# Shaping an antibody interface against a DUF3081 protein

The target is a DUF3081 family protein from Ferrimonas, or possibly one domain of it. Its binding site spans a strand, a loop and the start of a helix, together with neighbouring loops and the amino terminus.

Target sequence: MRNQLDTRRLLQVYQKVCDLGVPGPQGYQFKGVLAWRDFDGYTLFLSDQVVTLTLLFHNRYQLDYPDGAALDQFLVRIEAVATAALTVKS

Starting antibody Fv: VH: EVQLLESGPELVRLGASVKVSCKASGYTFTDFLMYWVKQSHGKSLEWIGYIYPLYGTTSYNQKFKGKATLTVDKSSSTAFMHLNSLTSEDSAVYYCARSNRYGGRYAGMDYWGQGTSVTVSS VL: DIVMTQAAPSVPVTPGESVSISCRSSKSLDDSYGNNHLYWFLQRPGQSPQLLIYRVSNRASGVPDRFSGSGSGTAFTLRISKVEAEDVGVYYCMQSRSSPDTFGGGTKLDVK

Computed backbone of the complex, before any changes:
């Protein structure tokens, strides 16, 4: 029934990757999740190399993934970031 | 214009290894996944795995872990599949097929190589 | 593993007639984002597989509109209207919802 990710939660995940992650040439990376933004700073990205989530204006997002298994693995990695950040900051 | 050209037929001995190549042309090699698929005589198709050439990232069917190793050479736009410790069960036609990594919007597995016949003999 | 079942191993057909080929999956092919990961391929005699339909109902580039796909969840159909002689071959469904990707056993279209 619920098929969509919460964009507020995705923004928090983005921020946690930037706050906790290791900087690199593509952006910040934390627990297998890479975060960066476009040159103008308005579009945000989360990726595990295979799957890319693009955060857009007006609480929209786009997912690019090759198959269902890749999507499942990406969502596991997103959840690991969200959960680990809570345990680290407490 | 998109073309995947596989290496020629292989006749190999039990216990040996073989390396099948798949040369891509007509598109940006690093933008697409490369799938490998096995077809035994008169049987259905089996997915072996894929490799994402940009990063070398692989995903394998668990059945083929330890049997198949997928690699790429980006400079020659060529994907490779290495099969080790060959048995008669490995005799098959092996296909490479490209797949769009944006499968939510575009077709996956839209271009296939011509197939490489591997025959394992005693 | 998700089992893909094509109950009919072959279907005879006369050119100009229509035919349907069925495929069932052992689990739903819908993902949590709303896409269904069902594909159809044709393998003509002596040739590599050719993509016909992706994500249930989308025709691949260059595939004539006499080929159409439908279905949802676990039950899928490939329809071929006005069958032509060159449509002979084995039709496979495939799922990429869960690893490993798996194919049906194939349905041979026997065109007189």
């Amino acid at each position: 029934m619920r098929n969509q990710l919460d964009t507020r939660r995705l923004l928090q995940v983005y921020q946690k990757v930037c706050d906790l992650g290791v900087p690199g040439p593509q952006g910040y990376q934390f627990k297998g999740v890479l975060a960066w933004r476009d040159f103008d700073g308005y579009t945000l990205f989360l990726s595990d190399q295979v799957v890319t989530l693009t955060l857009l204006f007006h609480n929209r997002y786009q997912l690019d993934y090759p198959d269902g298994a890749a999507l499942d693995q990406f969502l596991v990695r997103i959840e690991a970031v969200a959960t680990a950040a809570l345990t680290v900051k407490s | 214009e998109v073309q995947l050209l596989e290496s020629g037929p292989e006749l190999v001995r039990l216990g040996a290894s073989v390396k099948v190549s798949c040369k891509a042309s007509g598109y940006t090699f690093t933008d697409f996944l490369m799938y490998w698929v096995k077809q035994s005589h008169g049987k259905s198709l089996e997915w072996i795995g894929y490799i994402y050439p940009l990063y070398g990232t692989t995903s394998y069917n668990q059945k083929f872990k330890g049997k198949a190793t997928l690699t790429v050479d980006k400079s020659s736009s060529t994907a490779f599949m290495h099969l080790n410790s060959l048995t008669s069960e490995d005799s098959a036609v092996y296909y490479c097929a490209r797949s769009n990594r944006y499968g939510g919007r575009y077709a996956g597995m839209d271009y296939w190589g011509q197939g490489t016949s591997v025959t394992v003999s005693s | 593993d998700i089992v893909m079942t094509q109950a009919a191993p072959s279907v005879p057909v006369t050119p100009g007639e229509s035919v349907s080929i069925s495929c069932r999956s052992s689990k739903s092919l819908d993902d949590s984002y709303g896409n269904n990961h069902l594909y159809w391929f044709l393998q003509r005699p002596g040739q590599s597989p050719q993509l016909l339909i992706y994500r249930v109902s989308n025709r691949a580039s260059g595939v004539p509109d006499r080929f159409s796909g439908s279905g949802s969840g676990t039950a899928f159909t490939l329809r071929i209207s006005k069958v032509e002689a060159e449509d002979v071959g084995v039709y496979y469904c495939m799922q990429s919802r869960s690893s490993p990707d798996t194919f049906g056993g194939g349905t041979k279209l026997d065109v007189k």

All structures and binding effects here are computed predictions, with no laboratory measurement behind them. H: and L: mark the antibody's heavy and light chains, and unprefixed residues belong to the target. Numbering runs sequentially along each chain. Each step modifies the working design, the best one so far, and is compared with it.

## The light-chain loops and the surface around Tyr65

Q: Step 1 is L:Asp31Leu + L:Tyr39Phe + L:Ser98Met. L:Asp31 hydrogen-bonds to Tyr65 and lies against it and Leu71, while the others graze Pro66 and Ala69, respectively. What do more hydrophobic side chains do?

A: The modelled interaction gets much weaker, and no reliable pose emerges. Leucine's side chain cannot hydrogen-bond to Tyr65, which may contribute.

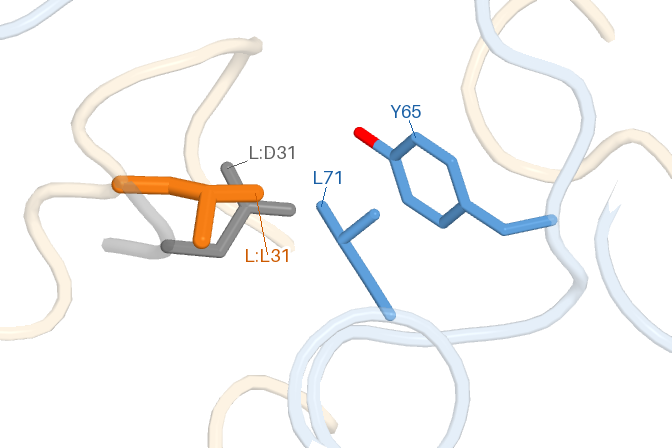
L:Asp31Leu beside Tyr65 and Leu71, with the old side chain gray, the new one orange and target residues blue. Throughout, dashed lines are the polar contacts of just the one model drawn; the text goes by what most predictions agree on, which may be fewer bonds.

Q: Step 2 makes H:Tyr35Asp + H:Tyr52Trp + L:Tyr33Glu. H:Tyr35 brushes Asp67, H:Tyr52 rests on Gln49, and L:Tyr33 covers Tyr61, Leu63 and Tyr65. What follows?

A: This is expected to be a much weaker binder. Its placement is uncertain, but putting carboxylates against a hydrophobic patch and near Asp67 is plausibly costly.

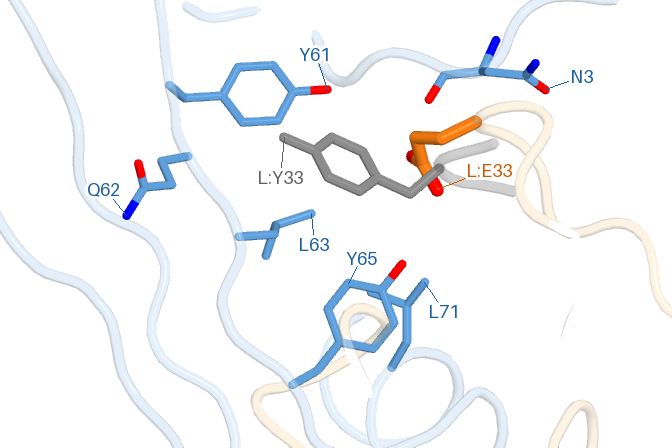
L:Tyr33Glu, overlaid on the earlier pose, near Tyr61, Leu63 and Tyr65.

Q: Step 3 tries L:Tyr33Met + L:Ser96Gly + L:Ser98Asp. L:Tyr33 covers that same patch, L:Ser96 shares a backbone hydrogen bond with Gly68, and L:Ser98 grazes Ala69. How does it fare?

A: The modelled interaction gets much stronger, and this becomes the working design. L:Met33 contacts Leu63, Tyr65 and Leu71, suggesting that a flexible hydrophobic chain suits the patch. L:Gly96 keeps the backbone bond, H:Tyr52 gains contact with Val50, and H:Thr57 bonds to the Gln49 backbone. The gain comes even though L:Asp98 sits near the similarly charged Asp72.

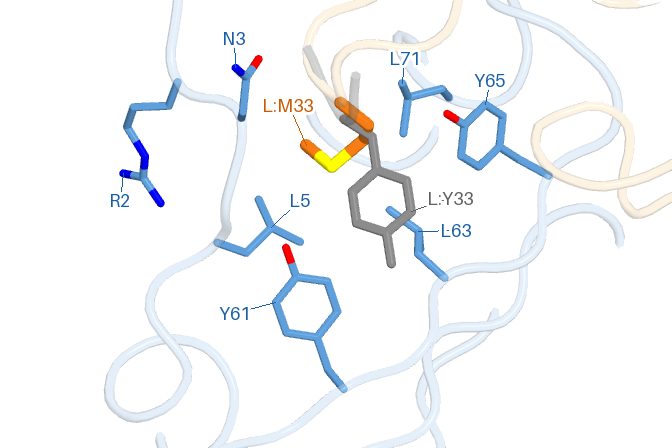
L:Tyr33Met among Tyr61, Leu63, Tyr65 and Leu71.

## CDR-H3 and its light-chain neighbours

Q: Step 4 combines H:Arg101Lys + L:Asp31Glu + L:Asn35Trp. All three old residues hydrogen-bond to Tyr65, the arginine backbone to backbone. What happens when shapes change but charges stay?

A: A much weaker binder is expected, with no dependable pose. The bonds around Tyr65 may need short side chains: glutamate reaches farther than aspartate, and tryptophan is far bulkier than asparagine.

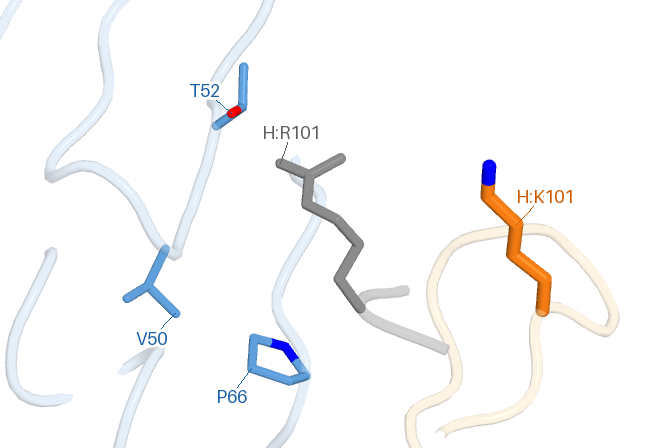
H:Arg101Lys, overlaid on the earlier pose, near Val50, Thr52 and Pro66.

Q: Step 5, H:Arg101Leu + L:Asp31Ser + L:Ser99Asp, replaces two of those Tyr65 partners and a serine that skims Ala69. What is the effect?

A: The modelled interaction gets far weaker, leaving the arrangement unresolved. Serine may be too small to replace L:Asp31, and losing a positive charge may hurt at this acidic site.

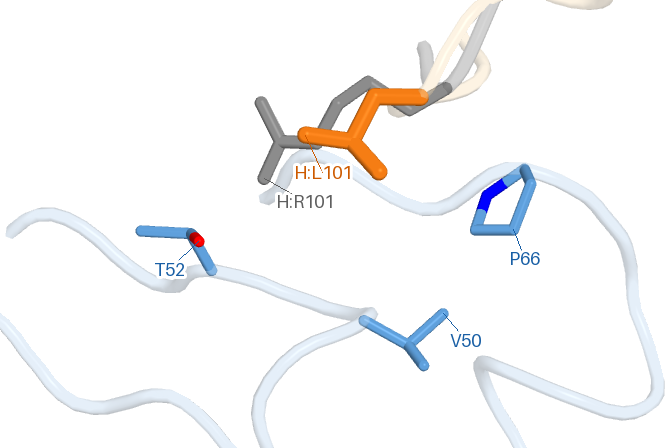
H:Arg101Leu, overlaid on the earlier pose, near Val50, Thr52 and Pro66.

Q: Step 6 is H:Asn100Gln + H:Arg101Glu + L:Arg97Lys. H:Asn100 grazes Pro66 and H:Arg101 bonds to the Tyr65 backbone. L:Arg97 makes a backbone bond to Ala69 and a salt bridge to Asp72. Which way does it go?

A: The variant is expected to be a much weaker binder. No trustworthy pose shows why, though glutamate may be repelled by the target's acids, and lysine cannot reproduce arginine's forked hydrogen bonding.

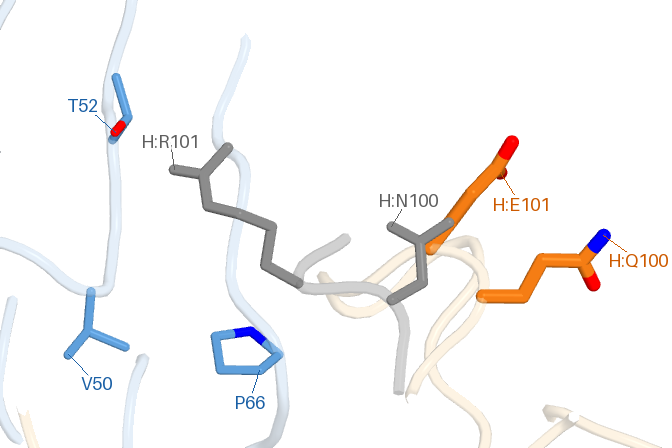
H:Asn100Gln + H:Arg101Glu, overlaid on the earlier pose, near Val50, Thr52 and Pro66.

Q: Step 7 introduces H:Arg101Lys + L:Asp31Arg + L:Gly96Met. The first two positions bond to Tyr65, the third to Gly68. What results?

A: The modelled interaction gets much weaker, and the antibody shifts. L:Arg31 forms a salt bridge with Asp64 and bonds to the Tyr65 backbone, while H:Lys101 makes a backbone bond with Gln49. L:Met96 loses Gly68, and heavy-chain bonds to Tyr65 and Asp67 disappear. The new salt bridge apparently cannot repay these losses.

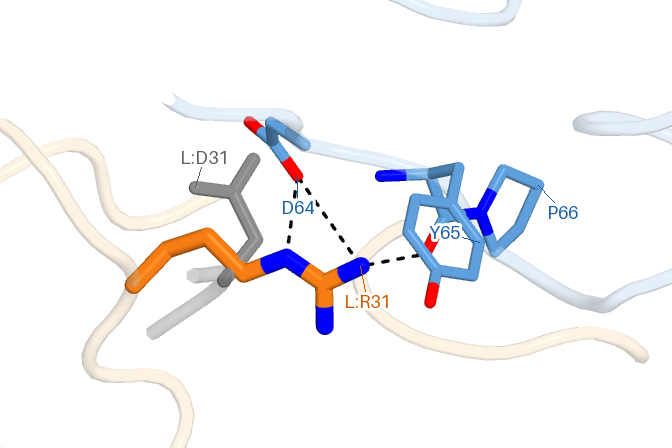
L:Asp31Arg near Asp64, Tyr65 and Pro66, with the old binder overlaid on the new pose.

## CDR-H2 and the stretch from Asp64 to Gly68

Q: Step 8 makes H:Tyr52Ser + H:Gly103Tyr + L:Met33Ile. H:Tyr52 touches Gln49 and Val50, H:Gly103 bonds to the Tyr65 backbone, and L:Met33 contacts Leu63, Tyr65 and Leu71. How does it compare?

A: A weaker binder is expected. H:Ser52 scarcely reaches Gln49, H:Tyr103 rests on Tyr65 without the backbone bond, and H:Arg105 loses Gln62 and its salt bridge to Asp64. L:Ile33 misses Leu63, perhaps because a branched chain has less reach than methionine.

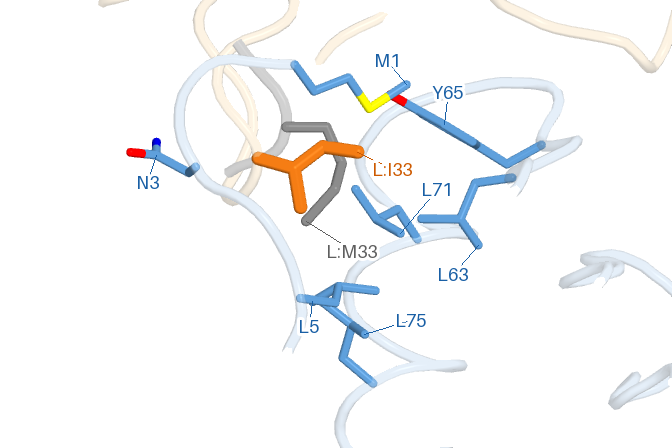
L:Met33Ile beside Leu63, Tyr65 and Leu71.

Q: Step 9 tries H:Leu33Arg + H:Tyr52Lys + L:Asn35His. The leucine lies on Pro66, the tyrosine on Gln49 and Val50, and the asparagine bonds to Tyr65. What does added positive charge do?

A: The modelled interaction gets weaker. In a shifted pose, H:Arg33 and H:Lys52 both form salt bridges with Asp64, but L:His35 meets Asn3 instead of Tyr65, and heavy-chain contacts with Gln49 and Asp67 are lost. Charge pairing seems not to compensate for the rearrangement.

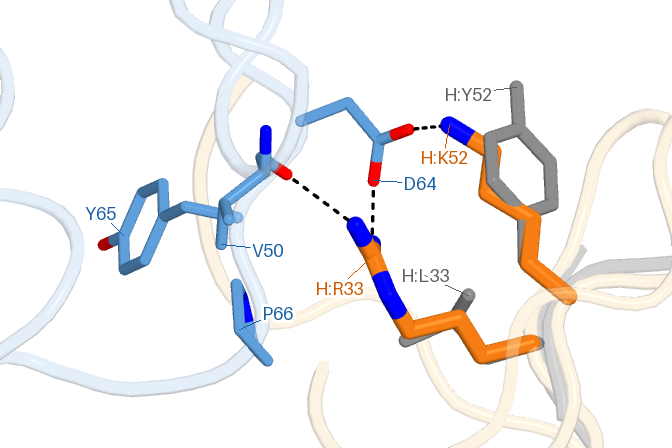
H:Leu33Arg + H:Tyr52Lys near Val50, Asp64 and Pro66, with the old binder overlaid on the new pose.

Q: Step 10 is H:Tyr52Gln + H:Asp110Ala + L:His37Leu. H:Tyr52 touches Gln49 and Val50, H:Asp110 has no lasting target contact, and L:His37 lies against Asp67 and Gly68. What follows?

A: This is expected to be a stronger binder, and all three changes carry forward. L:Leu37 contacts Tyr65 and Asp67. H:Gln52 only brushes Gln49, but H:Tyr50 now meets Val50 and Pro66, and H:Tyr55 reaches Leu34. This hydrophobic packing may outweigh the heavy-chain hydrogen bonds lost to Asp67 and the Gln49 and Tyr65 backbones.

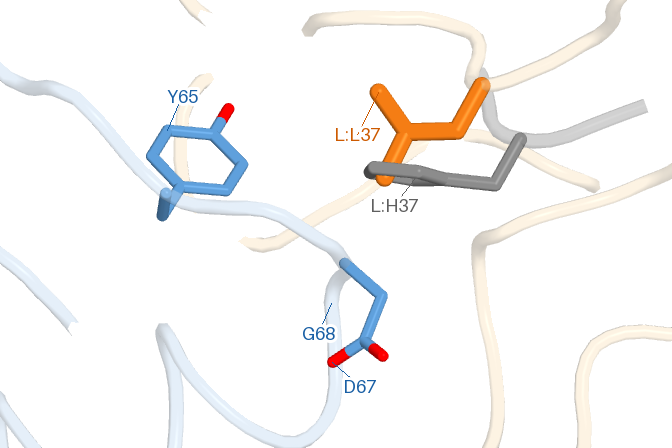
L:His37Leu beside Tyr65, Asp67 and Gly68.

## CDR-L3 and the start of the helix

Q: Step 11 combines H:Gly103Asp + H:Gly104Val + L:Arg97Trp. Both glycines now skim Gln62, the second also Asp64. L:Arg97 makes backbone bonds to Gly68 and Ala69 and pairs with Asp72. What happens?

A: The modelled interaction gets much weaker, without a credible pose. Tryptophan cannot form the salt bridge, and replacing the glycines may restrict how CDR-H3 bends.

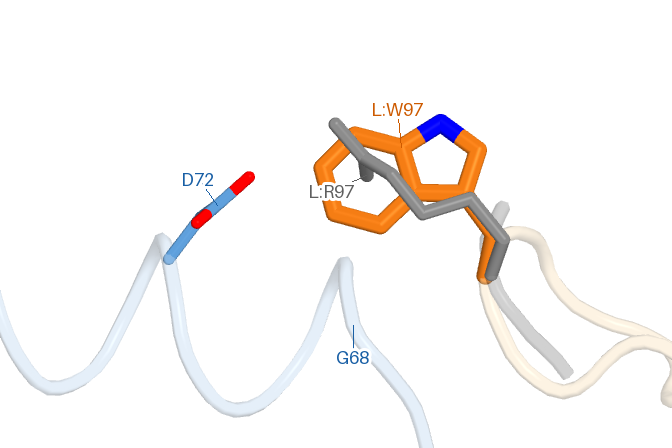
L:Arg97Trp beside Gly68 and Asp72.

Q: Step 12 makes H:Leu33Val + L:Asp31Ser + L:Arg97Gly. The old side chains meet Pro66, Tyr65 with Leu71, and Asp72, respectively. What does shortening them do?

A: A far weaker binder is expected. The antibody moves: H:Val33 meets Val50, L:Ser31 has no stable partner, and the L:Gly97 backbone bonds to Arg2. The old side chains probably help hold the light chain against the helix.

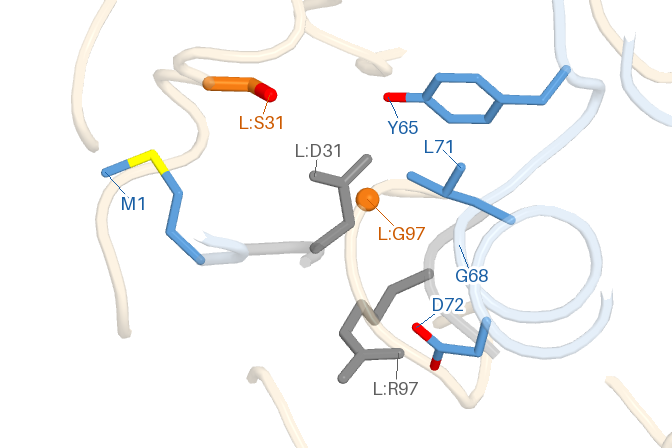
L:Asp31Ser + L:Arg97Gly near Tyr65, Gly68, Leu71 and Asp72.

## The loops around Pro66 and Asp67

Q: Step 13 is H:Tyr106Phe + L:Asn35Ser + L:Ser99Asp. H:Tyr106 covers Tyr65 and Pro66 while its backbone bonds to Asp64. L:Asn35 bonds to Tyr65, and L:Ser99 grazes Ala69. How does it fare?

A: The modelled interaction gets much weaker, and the new contacts are uncertain. Serine may fall short of Tyr65, the lost tyrosine hydroxyl may matter, or L:Asp99, also present in step 5, may be repelled.

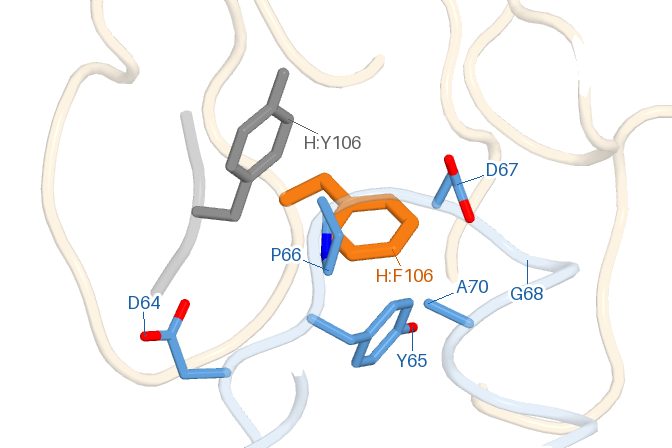
H:Tyr106Phe, overlaid on the earlier pose, near Asp64, Tyr65 and Pro66.

Q: Step 14 tries H:Tyr50Met + H:Thr57Tyr + H:Arg101Tyr. H:Tyr50 covers Val50 and Pro66, H:Thr57 bonds to Gln49 and touches Val50, and H:Arg101 now forms a salt bridge with Asp64. What results?

A: It is expected to be a much weaker binder. The pose changes, taking H:Met50 to Ala69, Ala70 and Gln73, H:Tyr57 to Arg77, and H:Tyr101 to the Val50 backbone. Losing both the salt bridge and the original packing plausibly lets the heavy chain slide.

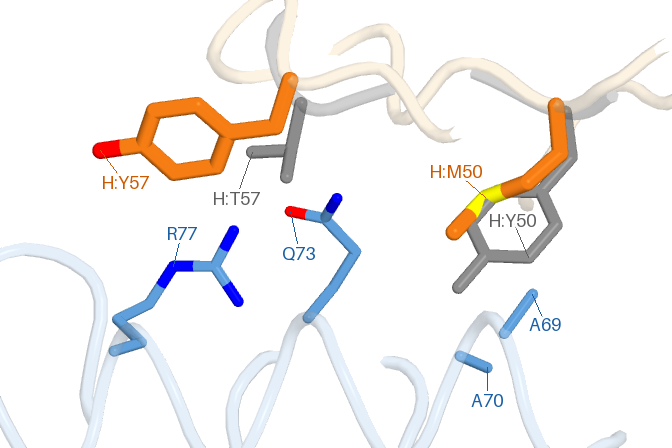
H:Tyr50Met + H:Thr57Tyr near Ala69, Ala70, Gln73 and Arg77, with the old binder overlaid on the new pose.

Q: Step 15 introduces H:Leu54Gly + H:Tyr102Ile + L:Asp101Glu. Neither heavy-chain residue consistently touches the target, and L:Asp101 sits near the similarly charged Asp67. Which way does it go?

A: The modelled interaction gets stronger, making this the working design. L:Glu101 lies against Asp67 despite their shared charge, while the other two remain out of steady contact. Added packing or altered loop shape may help, but the contacts do not clearly explain the gain.

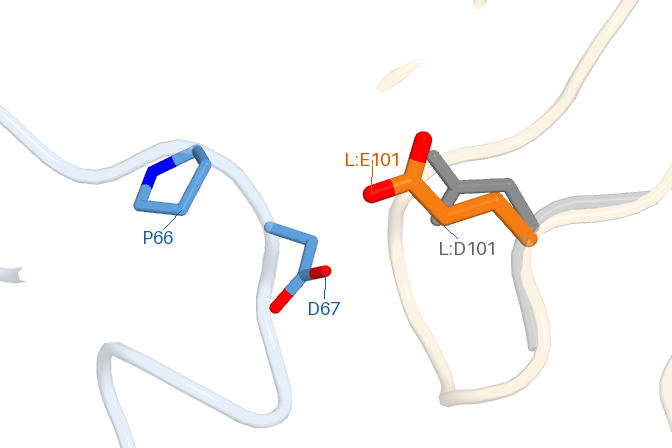
L:Asp101Glu beside Pro66 and Asp67.

Q: Step 16 makes H:Arg101Lys + L:Gly96Tyr + L:Glu101His. The old residues supply the Asp64 salt bridge, a Gly68 backbone bond and contact with Asp67. What is the effect?

A: A weaker binder is expected. L:His101 hydrogen-bonds to Asp67, and L:Tyr96 touches Asp67 while keeping its backbone bond. However, H:Lys101 hardly reaches Asp64 and H:Tyr55 leaves Leu34, losses that probably outweigh the additions.

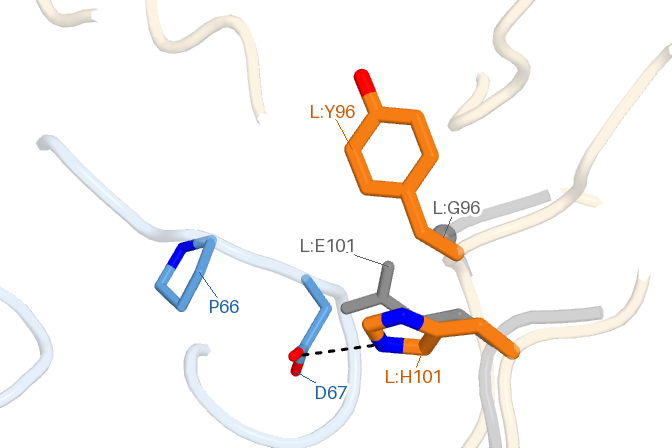
L:Gly96Tyr + L:Glu101His beside Pro66 and Asp67.

## The whole interface

The best design comes from step 15 and also carries the changes of steps 3 and 10. It is expected to be a much stronger binder than the starting antibody, and its interface is confidently predicted.

Final sequence: VH: EVQLLESGPELVRLGASVKVSCKASGYTFTDFLMYWVKQSHGKSLEWIGYIQPGYGTTSYNQKFKGKATLTVDKSSSTAFMHLNSLTSEDSAVYYCARSNRIGGRYAGMAYWGQGTSVTVSS VL: DIVMTQAAPSVPVTPGESVSISCRSSKSLDDSMGNNLLYWFLQRPGQSPQLLIYRVSNRASGVPDRFSGSGSGTAFTLRISKVEAEDVGVYYCMQGRDSPETFGGGTKLDVK

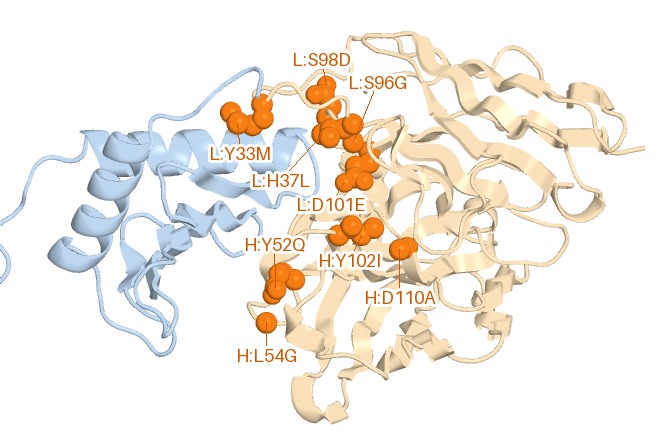
The final complex, with the target pale blue, the binder pale orange and side chains that differ from the start as orange spheres.

Because changes always come in groups, preferences at single positions are inferences. On the light chain, the predictions favor short hydrogen-bonding partners for Tyr65 at L:Asp31 and L:Asn35, and flexible, hydrophobic L:Met33 against Leu5, Leu63 and Leu71. At the helix, they favor backbone bonds from L:Gly96 and L:Arg97, with that arginine paired to Asp72.

On the heavy chain, they favor H:Arg101 opposite Asp64, polar H:Thr57 at Gln49, and hydrophobic or aromatic packing from H:Leu33, H:Tyr50, H:Tyr55 and H:Tyr106 across Leu34, Val50, Tyr65 and Pro66.

They disfavor disturbing the Tyr65 hydrogen bonds, placing charge on the hydrophobic patch, replacing either of those arginines even with lysine, and gaining salt bridges at the cost of the established pose.